The target was the UPF0735 ACT domain-containing protein ATW55_04835, from Bacilli.

Target sequence: MSEDPYFLIRRSNLPEVIQKTTLVTELLTRRRDMSVLEAVRAIGLSRSAYYKYKDTVRPFSEAMSGKIVTIALTLEHKPGVLSTVLNTVAAKHGNILTINQSLPLQGIATVILSVDTHTLDATLDDLLQILREVAGVSQVVMVGQGS

Starting minibinder sequence: NNDDDDLIPGEVEFTLLPDDSPDPGDGIEYLIVIIRIYNKHGRLLEVVVERVPAEDAPEFVEDFYMEVVRRNQ

This is the structural model for those sequences.
Amino acid sequence: MSEDPYFLIRRSNLPEVIQKTTLVTELLTRRRDMSVLEAVRAIGLSRSAYYKYKDTVRPFSEAMSGKIVTIALTLEHKPGVLSTVLNTVAAKHGNILTINQSLPLQGIATVILSVDTHTLDATLDDLLQILREVAGVSQVVMVGQGS
Amino acid sequence: NNDDDDLIPGEVEFTLLPDDSPDPGDGIEYLIVIIRIYNKHGRLLEVVVERVPAEDAPEFVEDFYMEVVRRNQ
């Protein structure tokens, strides 16, 4: 039995070498034609440090991939805003399981979505970014994962 | 006295489930939408169950929520 659990820490609070490791990984993901050597030089990390740490840290949203996720959104209380959010998730083939919405306070409402991502056509990070771009959406936060 | 808050909606929950009813043969995918309305203290006030074409569910959810808000303004 493995008892080596992961913990959640803000990237800015990690040791600098670990922060840079995550940046190299992100760069290589965006630039598939880029070598590891080019990426570590661009970020300012040694190649040996990259290989030492690359498997010890992962983006939180990547770890959530292929699971049921919980997304918190802050929405303007206006016709079309909620339905556009829901249609956006559906268009990326996220399977919406539950929607919890408080009544609005001063024209703003909080929505909690539970989404099954097994059929999602995009990365979870892509979905979150698209949702942040919807008119009337002021905040989108991944709050957790349920199975 | 001042127990009116117990009857006032504070949150609406929508649960979307596959429709396991016999296929009506119209080529339309349906969902079962279970709507639970709670007061601000988490007490259940109302349950509504609707069968909705899946493509219409986003607008149905919004419309239902807007009506709950409107009735309680």

All structures and binding outcomes described here were computed, and none was measured.

The first design changed binder Val12 to Ser, and predicted binding weakened greatly. Val12 lay in the binder's first strand, where its backbone hydrogen-bonded to that of target Gln101. Serine could in principle make the same bond, yet the variant had no reliable bound position. Valine's branched, nonpolar side chain may have helped hold the strand in shape for pairing. The starting design remained the running best.

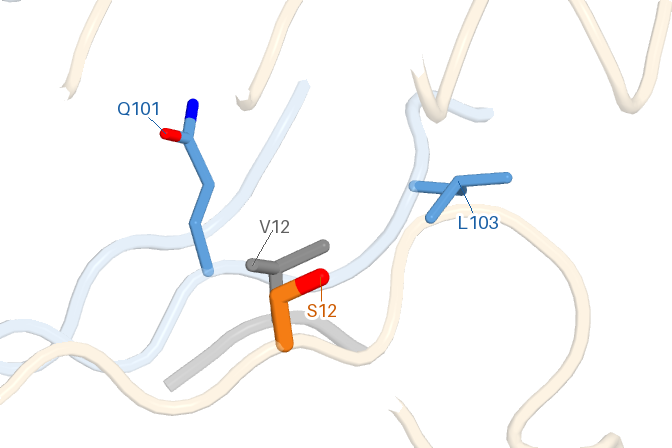
Val12 to Ser, overlaid on the earlier pose, with the old side chain in gray, the new one in orange, and target Gln101 and Leu103 in blue. Dashes in these pictures mark polar contacts in a single prediction; the text follows the consensus of the predictions, so the two can differ.

Replacing binder Glu11 with Asp, Phe14 with Arg and Leu16 with Met appeared to impair predicted binding severely. Along the first strand, Glu11 had hydrogen-bonded to target Asn100 and touched Ser102, Phe14 had rested against Ile99, and Leu16 against Ile96 and Ile99. No dependable complex emerged. A charge beside nonpolar Ile99 was a plausible liability, but the three effects could not be separated.

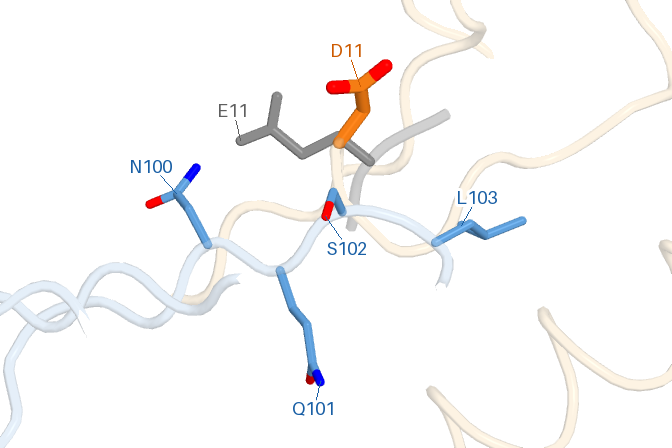
Glu11 to Asp, overlaid on the earlier pose beside target Asn100, Gln101, Ser102 and Leu103.

Engineered into the running best, Met66 to Gln loosened modelled binding. Met66, in the binder's second helix, had lain against the target loop at His77, Lys78 and Pro79. Glutamine exchanged that packing for a hydrogen bond to His77, and binder Glu62 lost its bonds to the backbone of target Val81 and Leu82. The new polar contact apparently did not repay the loss of a broader nonpolar one.

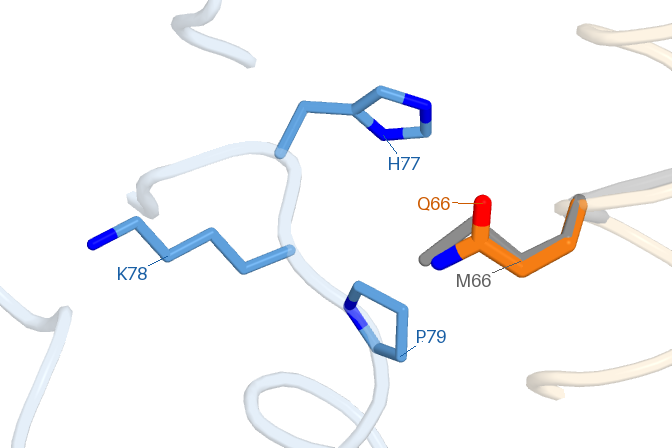
Met66 to Gln beside target His77, Lys78 and Pro79.

Carrying Leu16 to Val, Glu59 to Arg and Glu62 to Lys, the binder was expected to attach far less firmly. Glu59 had hydrogen-bonded to target Asn87, while Glu62 had bonded to the backbone from Gly80 through Ser83 and to the Ser83 side chain. The variant could not be placed with confidence. Reversing both charges in the second helix probably disrupted these bonds, although the shorter residue at 16 may also have cost packing.

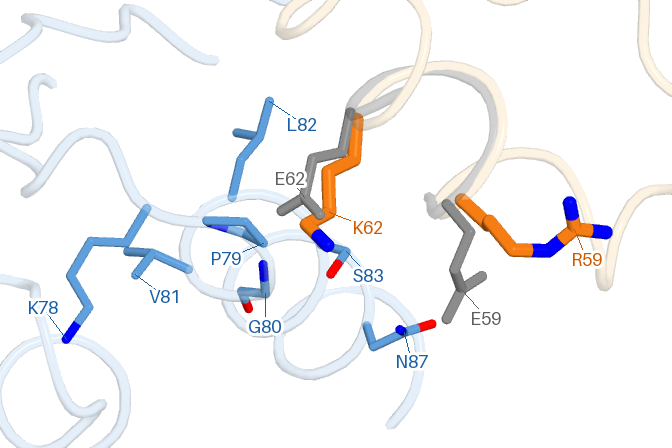
Glu62 to Lys and Glu59 to Arg, overlaid on the earlier pose near target Lys78 through Ser83 and Asn87.

The design combining Glu13 to Pro, Glu62 to Tyr and Val68 to Asn gave a large loss in predicted affinity. Binder Glu13 had hydrogen-bonded to target Asn100, whereas Val68 had only grazed Leu103. Proline tends to distort a strand, and tyrosine is a bulky, neutral substitute for the carboxylate at 62. Either could account for the lack of a well-defined complex.

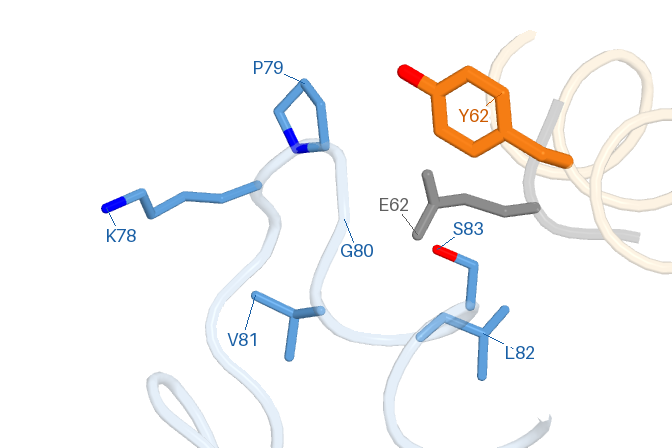
Glu62 to Tyr, superimposed on the earlier pose with target Lys78 through Ser83.

Relative to the running best, a design with Leu16 to Ala, Glu59 to Arg and Glu62 to Leu was predicted to bind much worse. Its placement on the target was uncertain. Alanine removed most of the side chain that had met target Ile96 and Ile99, and a leucine side chain could accept none of the hydrogen bonds made by Glu62. With the partner of target Asn87 also changed, no single cause stood out.

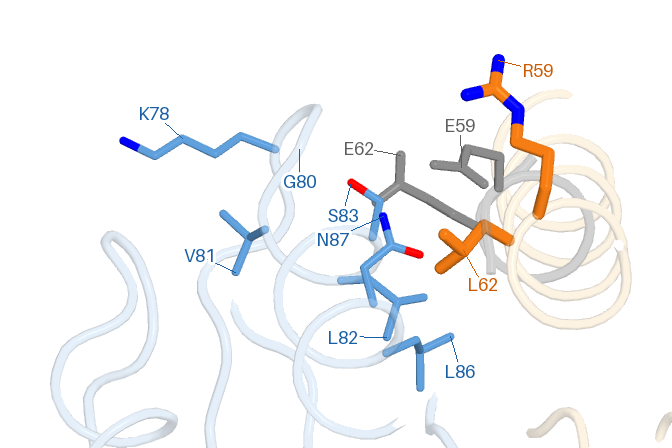
Glu62 to Leu and Glu59 to Arg near target Gly80 through Ser83, Leu86 and Asn87.

When binder Glu62 to Arg was applied alone, computed binding weakened sharply. No convincing bound arrangement remained. The glutamate had sat where the target loop at Pro79 and Gly80 entered a helix. The first turn of a helix exposes backbone NH groups and carries a partial positive charge, which suits a carboxylate. Arginine, a positively charged hydrogen-bond donor, was probably mismatched on both grounds, and loss of this glutamate may have been enough to explain the three preceding results.

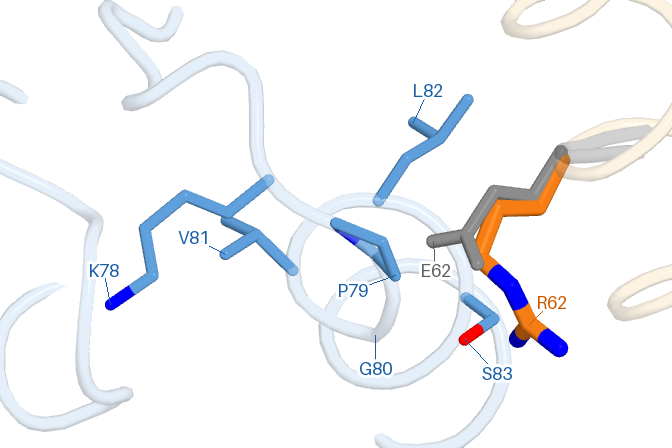
Glu62 to Arg, overlaid on the earlier pose beside target Lys78 through Ser83.

Binder Val12 to Arg appeared to impair modelled binding greatly. The complex became too uncertain to show whether the backbone bond to target Gln101 survived. A small polar residue and a long charged one had now fared alike, suggesting that the loss of valine's shape and nonpolar character mattered more than the size of its substitute.

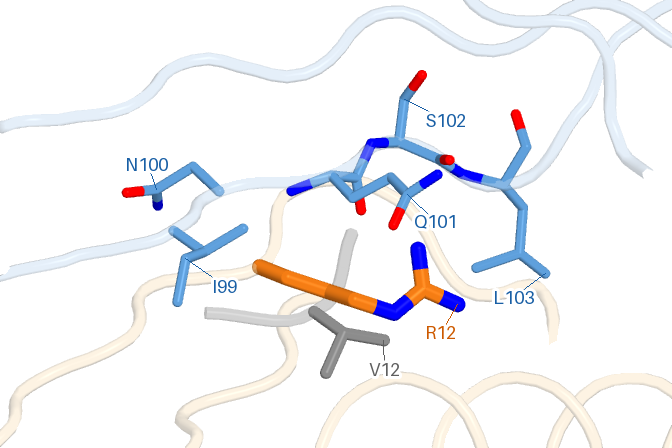
Val12 to Arg, superimposed on the earlier pose along target Ile99 through Leu103.

Introduced into the running best, Thr15 to Ile tightened predicted binding by a large margin. Both residues, in the binder's first strand, leaned on target Thr98. Elsewhere, binder Pro58 gained contact with target Ser83, while Glu11 lost its packing against Ser102 and Tyr65 its packing against Leu103. Isoleucine kept threonine's branched shape without the hydroxyl, but the contacts did not explain so large a gain. This design became the running best.

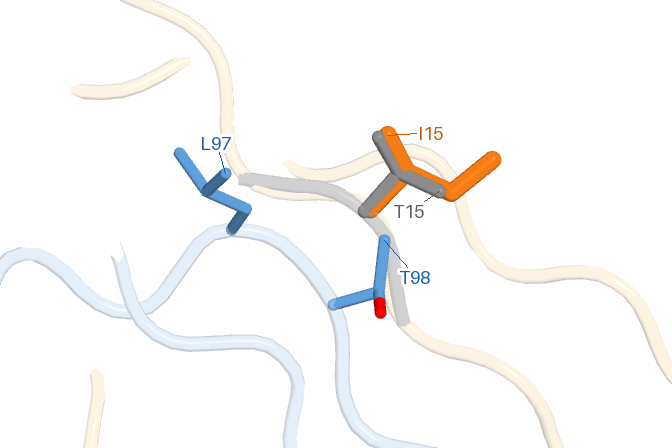
Thr15 to Ile beside target Leu97 and Thr98.

With Met66 to Phe, the binder was expected to attach about as firmly as before. The ring covered the same target residues as methionine had, His77, Lys78 and Pro79. Set beside the glutamine result, this suggested that the loop favored a sizeable nonpolar partner, whether flexible or aromatic. Met66 was retained.

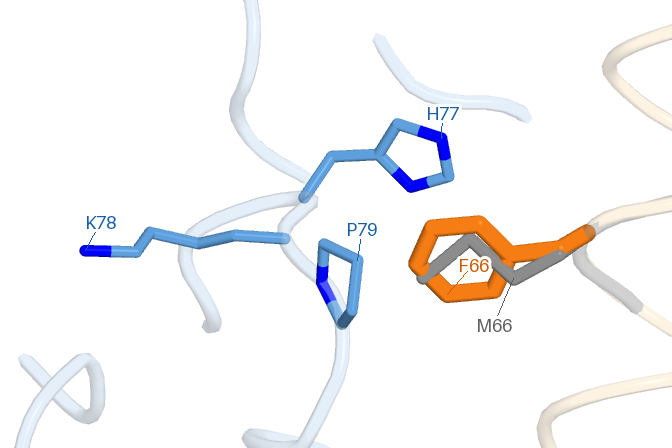
Met66 to Phe with target His77, Lys78 and Pro79.

Together, Val12 to Pro, Phe14 to Ile and Tyr65 to Ser produced a large loss in predicted affinity. Binder Tyr65, in the second helix, had nestled against target His77, Gln101 and Ser102 and hydrogen-bonded to the Ser102 backbone. Serine lacked that reach, proline removed a backbone NH from the residue paired with Gln101, and isoleucine reshaped the side chain facing Ile99. No trustworthy complex was obtained, and any of these changes could have contributed.

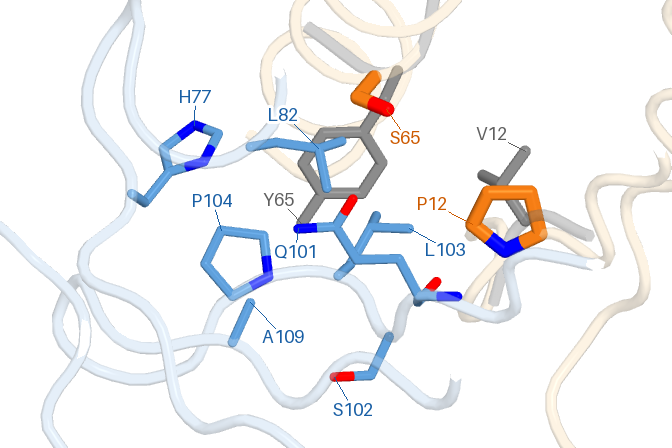
Tyr65 to Ser and Val12 to Pro, overlaid on the earlier pose near target His77, Leu82, Gln101 through Pro104 and Ala109.

Compared with the running best, Tyr65 to Arg alone was predicted to bind far worse. The tyrosine's contacts with target His77, Gln101 and Ser102 gave way to a poorly defined complex. Arginine is long and can donate hydrogen bonds, so those properties alone seemed insufficient. The site probably favored a neutral aromatic ring presenting a hydroxyl to the target backbone.

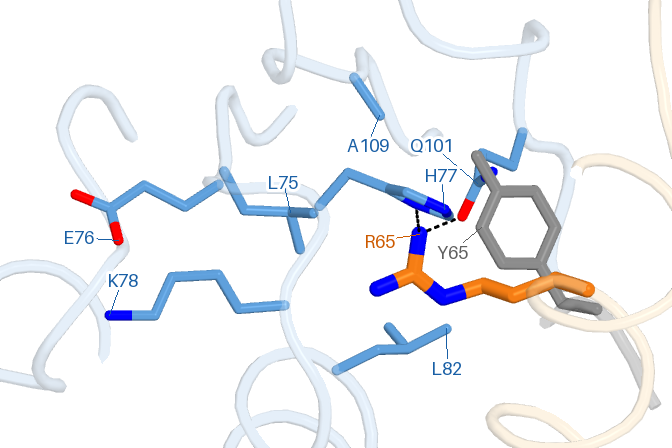
Tyr65 to Arg among target Leu75 through Lys78, Leu82, Gln101 and Ala109.

When binder Phe14 to Met was applied, predicted binding persisted essentially unchanged. Methionine kept both the backbone hydrogen bond and the packing with target Ile99. Aromaticity therefore seemed dispensable here, as another large nonpolar side chain served equally well. The running best kept Phe14.

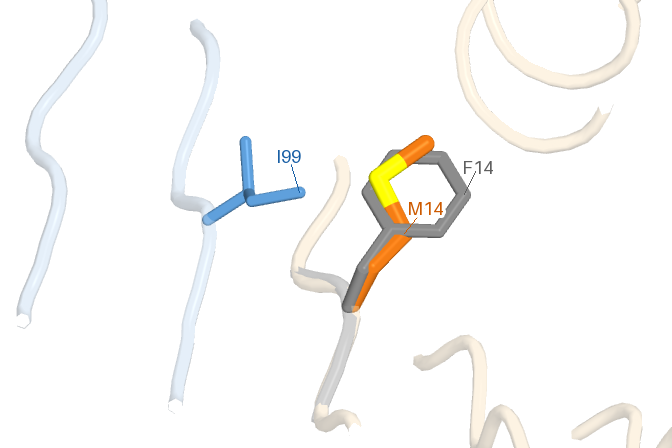
Phe14 to Met beside target Ile99.

The combination of Glu11 to Ser, Leu31 to Lys and Tyr38 to Lys appeared to improve modelled binding. Binder Ser11 gave up the glutamate's hydrogen bond to target Asn100 and only skimmed Asn100 through Leu103. In the binder's second strand, at positions previously without steady contact, Lys31 brushed target Asn95 and Lys38 brushed Asn100. Binder Glu13 also lost its hydrogen bond to Asn100, while Leu16 regained the packing against Ile99 seen in the starting design.

The bonds to Asn100 thus seemed expendable. All three replacements made a very acidic binder less negative, which may have helped, but none was tested alone. They were carried forward with Ile15 as the new running best.

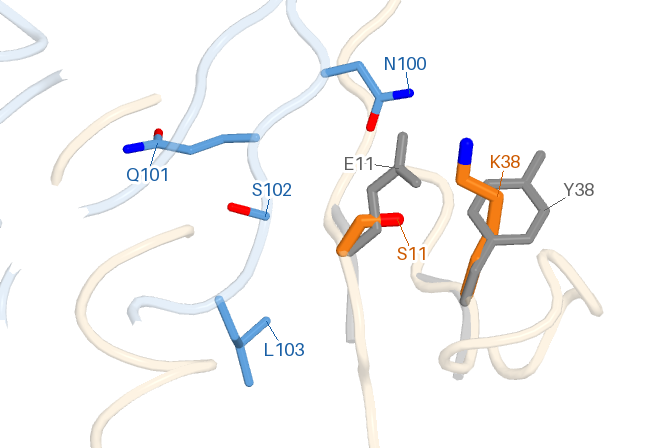
Glu11 to Ser and Tyr38 to Lys near target Asn100 through Leu103.

Built into this running best, Gly10 to Ser preserved predicted binding. At the start of the binder's first strand, serine maintained the backbone hydrogen bond with target Leu103, although Glu13 ceased to rest against Asn100. There was apparently room for a small side chain but no advantage in it, and Gly10 stayed.

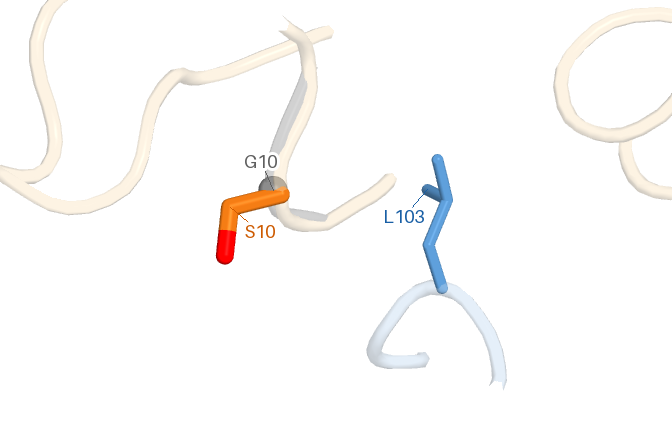
Gly10 to Ser beside target Leu103.

Carrying Ile15 to Gln, the binder was expected to attach with about equal firmness. Glutamine lay against target Thr98 as isoleucine had, and binder Glu13 again lost its contact with Asn100. Because a polar, unbranched residue did as well in this background, the earlier gain over threonine could not simply be assigned to hydrophobicity. Ile15 was kept.

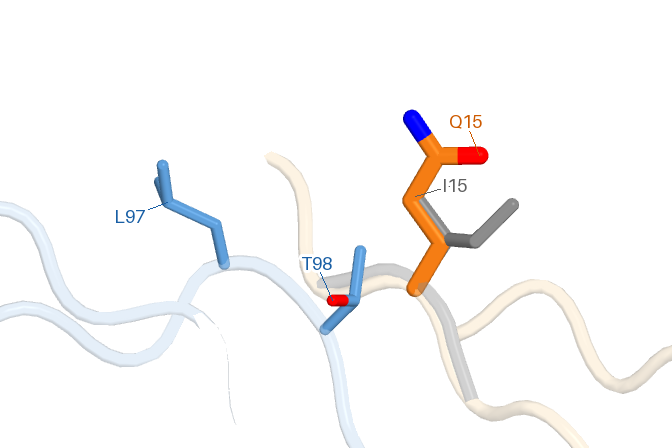
Ile15 to Gln with target Leu97 and Thr98.

The design combining Leu7 to Arg, Gly10 to Ser and Met66 to Phe left predicted affinity about level. Position 7, in the binder's first helix, made no consistent contact before or after. Ser10 kept the backbone bond to target Leu103, Phe66 covered His77 through Pro79, and Glu13 lost its packing against Asn100. Two individually neutral replacements thus brought no gain alongside Arg7, and none of the three was adopted.

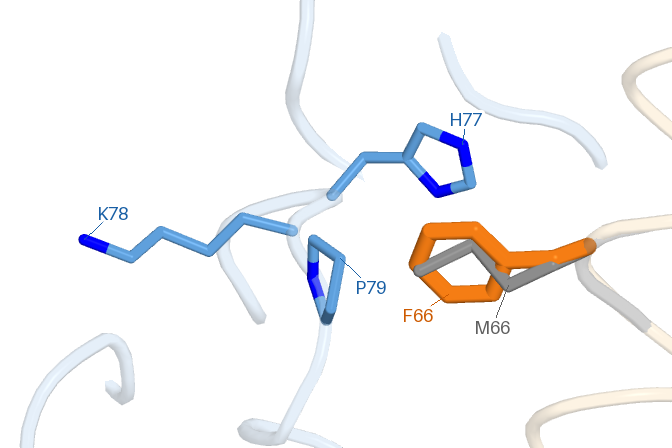
Met66 to Phe in the combined design, beside target His77, Lys78 and Pro79.

The best design overall carried Glu11 to Ser, Thr15 to Ile, Leu31 to Lys and Tyr38 to Lys. It was predicted to bind far better than the starting design, and its interface was modelled with confidence.

Final sequence: NNDDDDLIPGSVEFILLPDDSPDPGDGIEYKIVIIRIKNKHGRLLEVVVERVPAEDAPEFVEDFYMEVVRRNQ

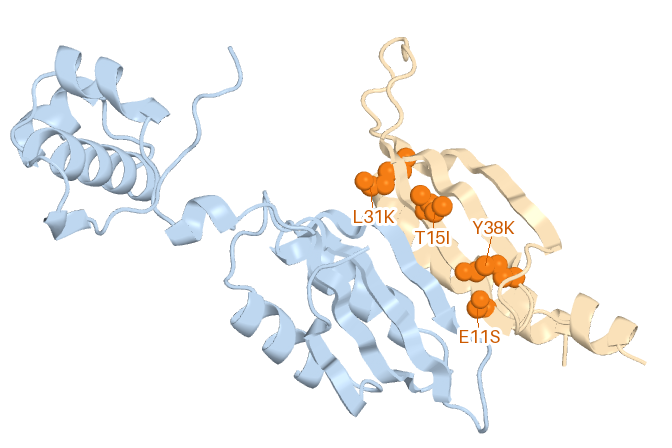
The whole final complex, with the target in pale blue, the binder in pale orange, and the side chains that differ from the start as orange spheres.

The predictions favored a binder that paired a strand with the target's own, joining the backbones of binder positions 10, 12, 14 and 16 to target Leu103, Gln101, Ile99 and Leu97. Along that strand they favored valine at 12 and a large nonpolar residue, Phe or Met, at 14. Isoleucine was much preferred to threonine at 15, and glutamine later matched it. Leu16 covered target Ile96 and Ile99, though it was never changed alone. Position 10 accepted Gly or Ser, and Ser11, Lys31 and Lys38 were favored as a group, despite the loss of hydrogen bonds to target Asn100.

On the binder's second helix, the predictions favored glutamate at 62 to cap the target helix around Gly80 to Ser83, tyrosine at 65 against target His77, Gln101 and Ser102, and Met or Phe at 66 over the target loop from His77 to Pro79. The clearest replacements to avoid were Ser or Arg at 12, Arg at 62 or 65 and, less severely, Gln at 66. Prolines in the pairing strand, arginine at 14 or 59 and other substitutes for Glu62 also accompanied large predicted losses, but were seen only in combination with other changes.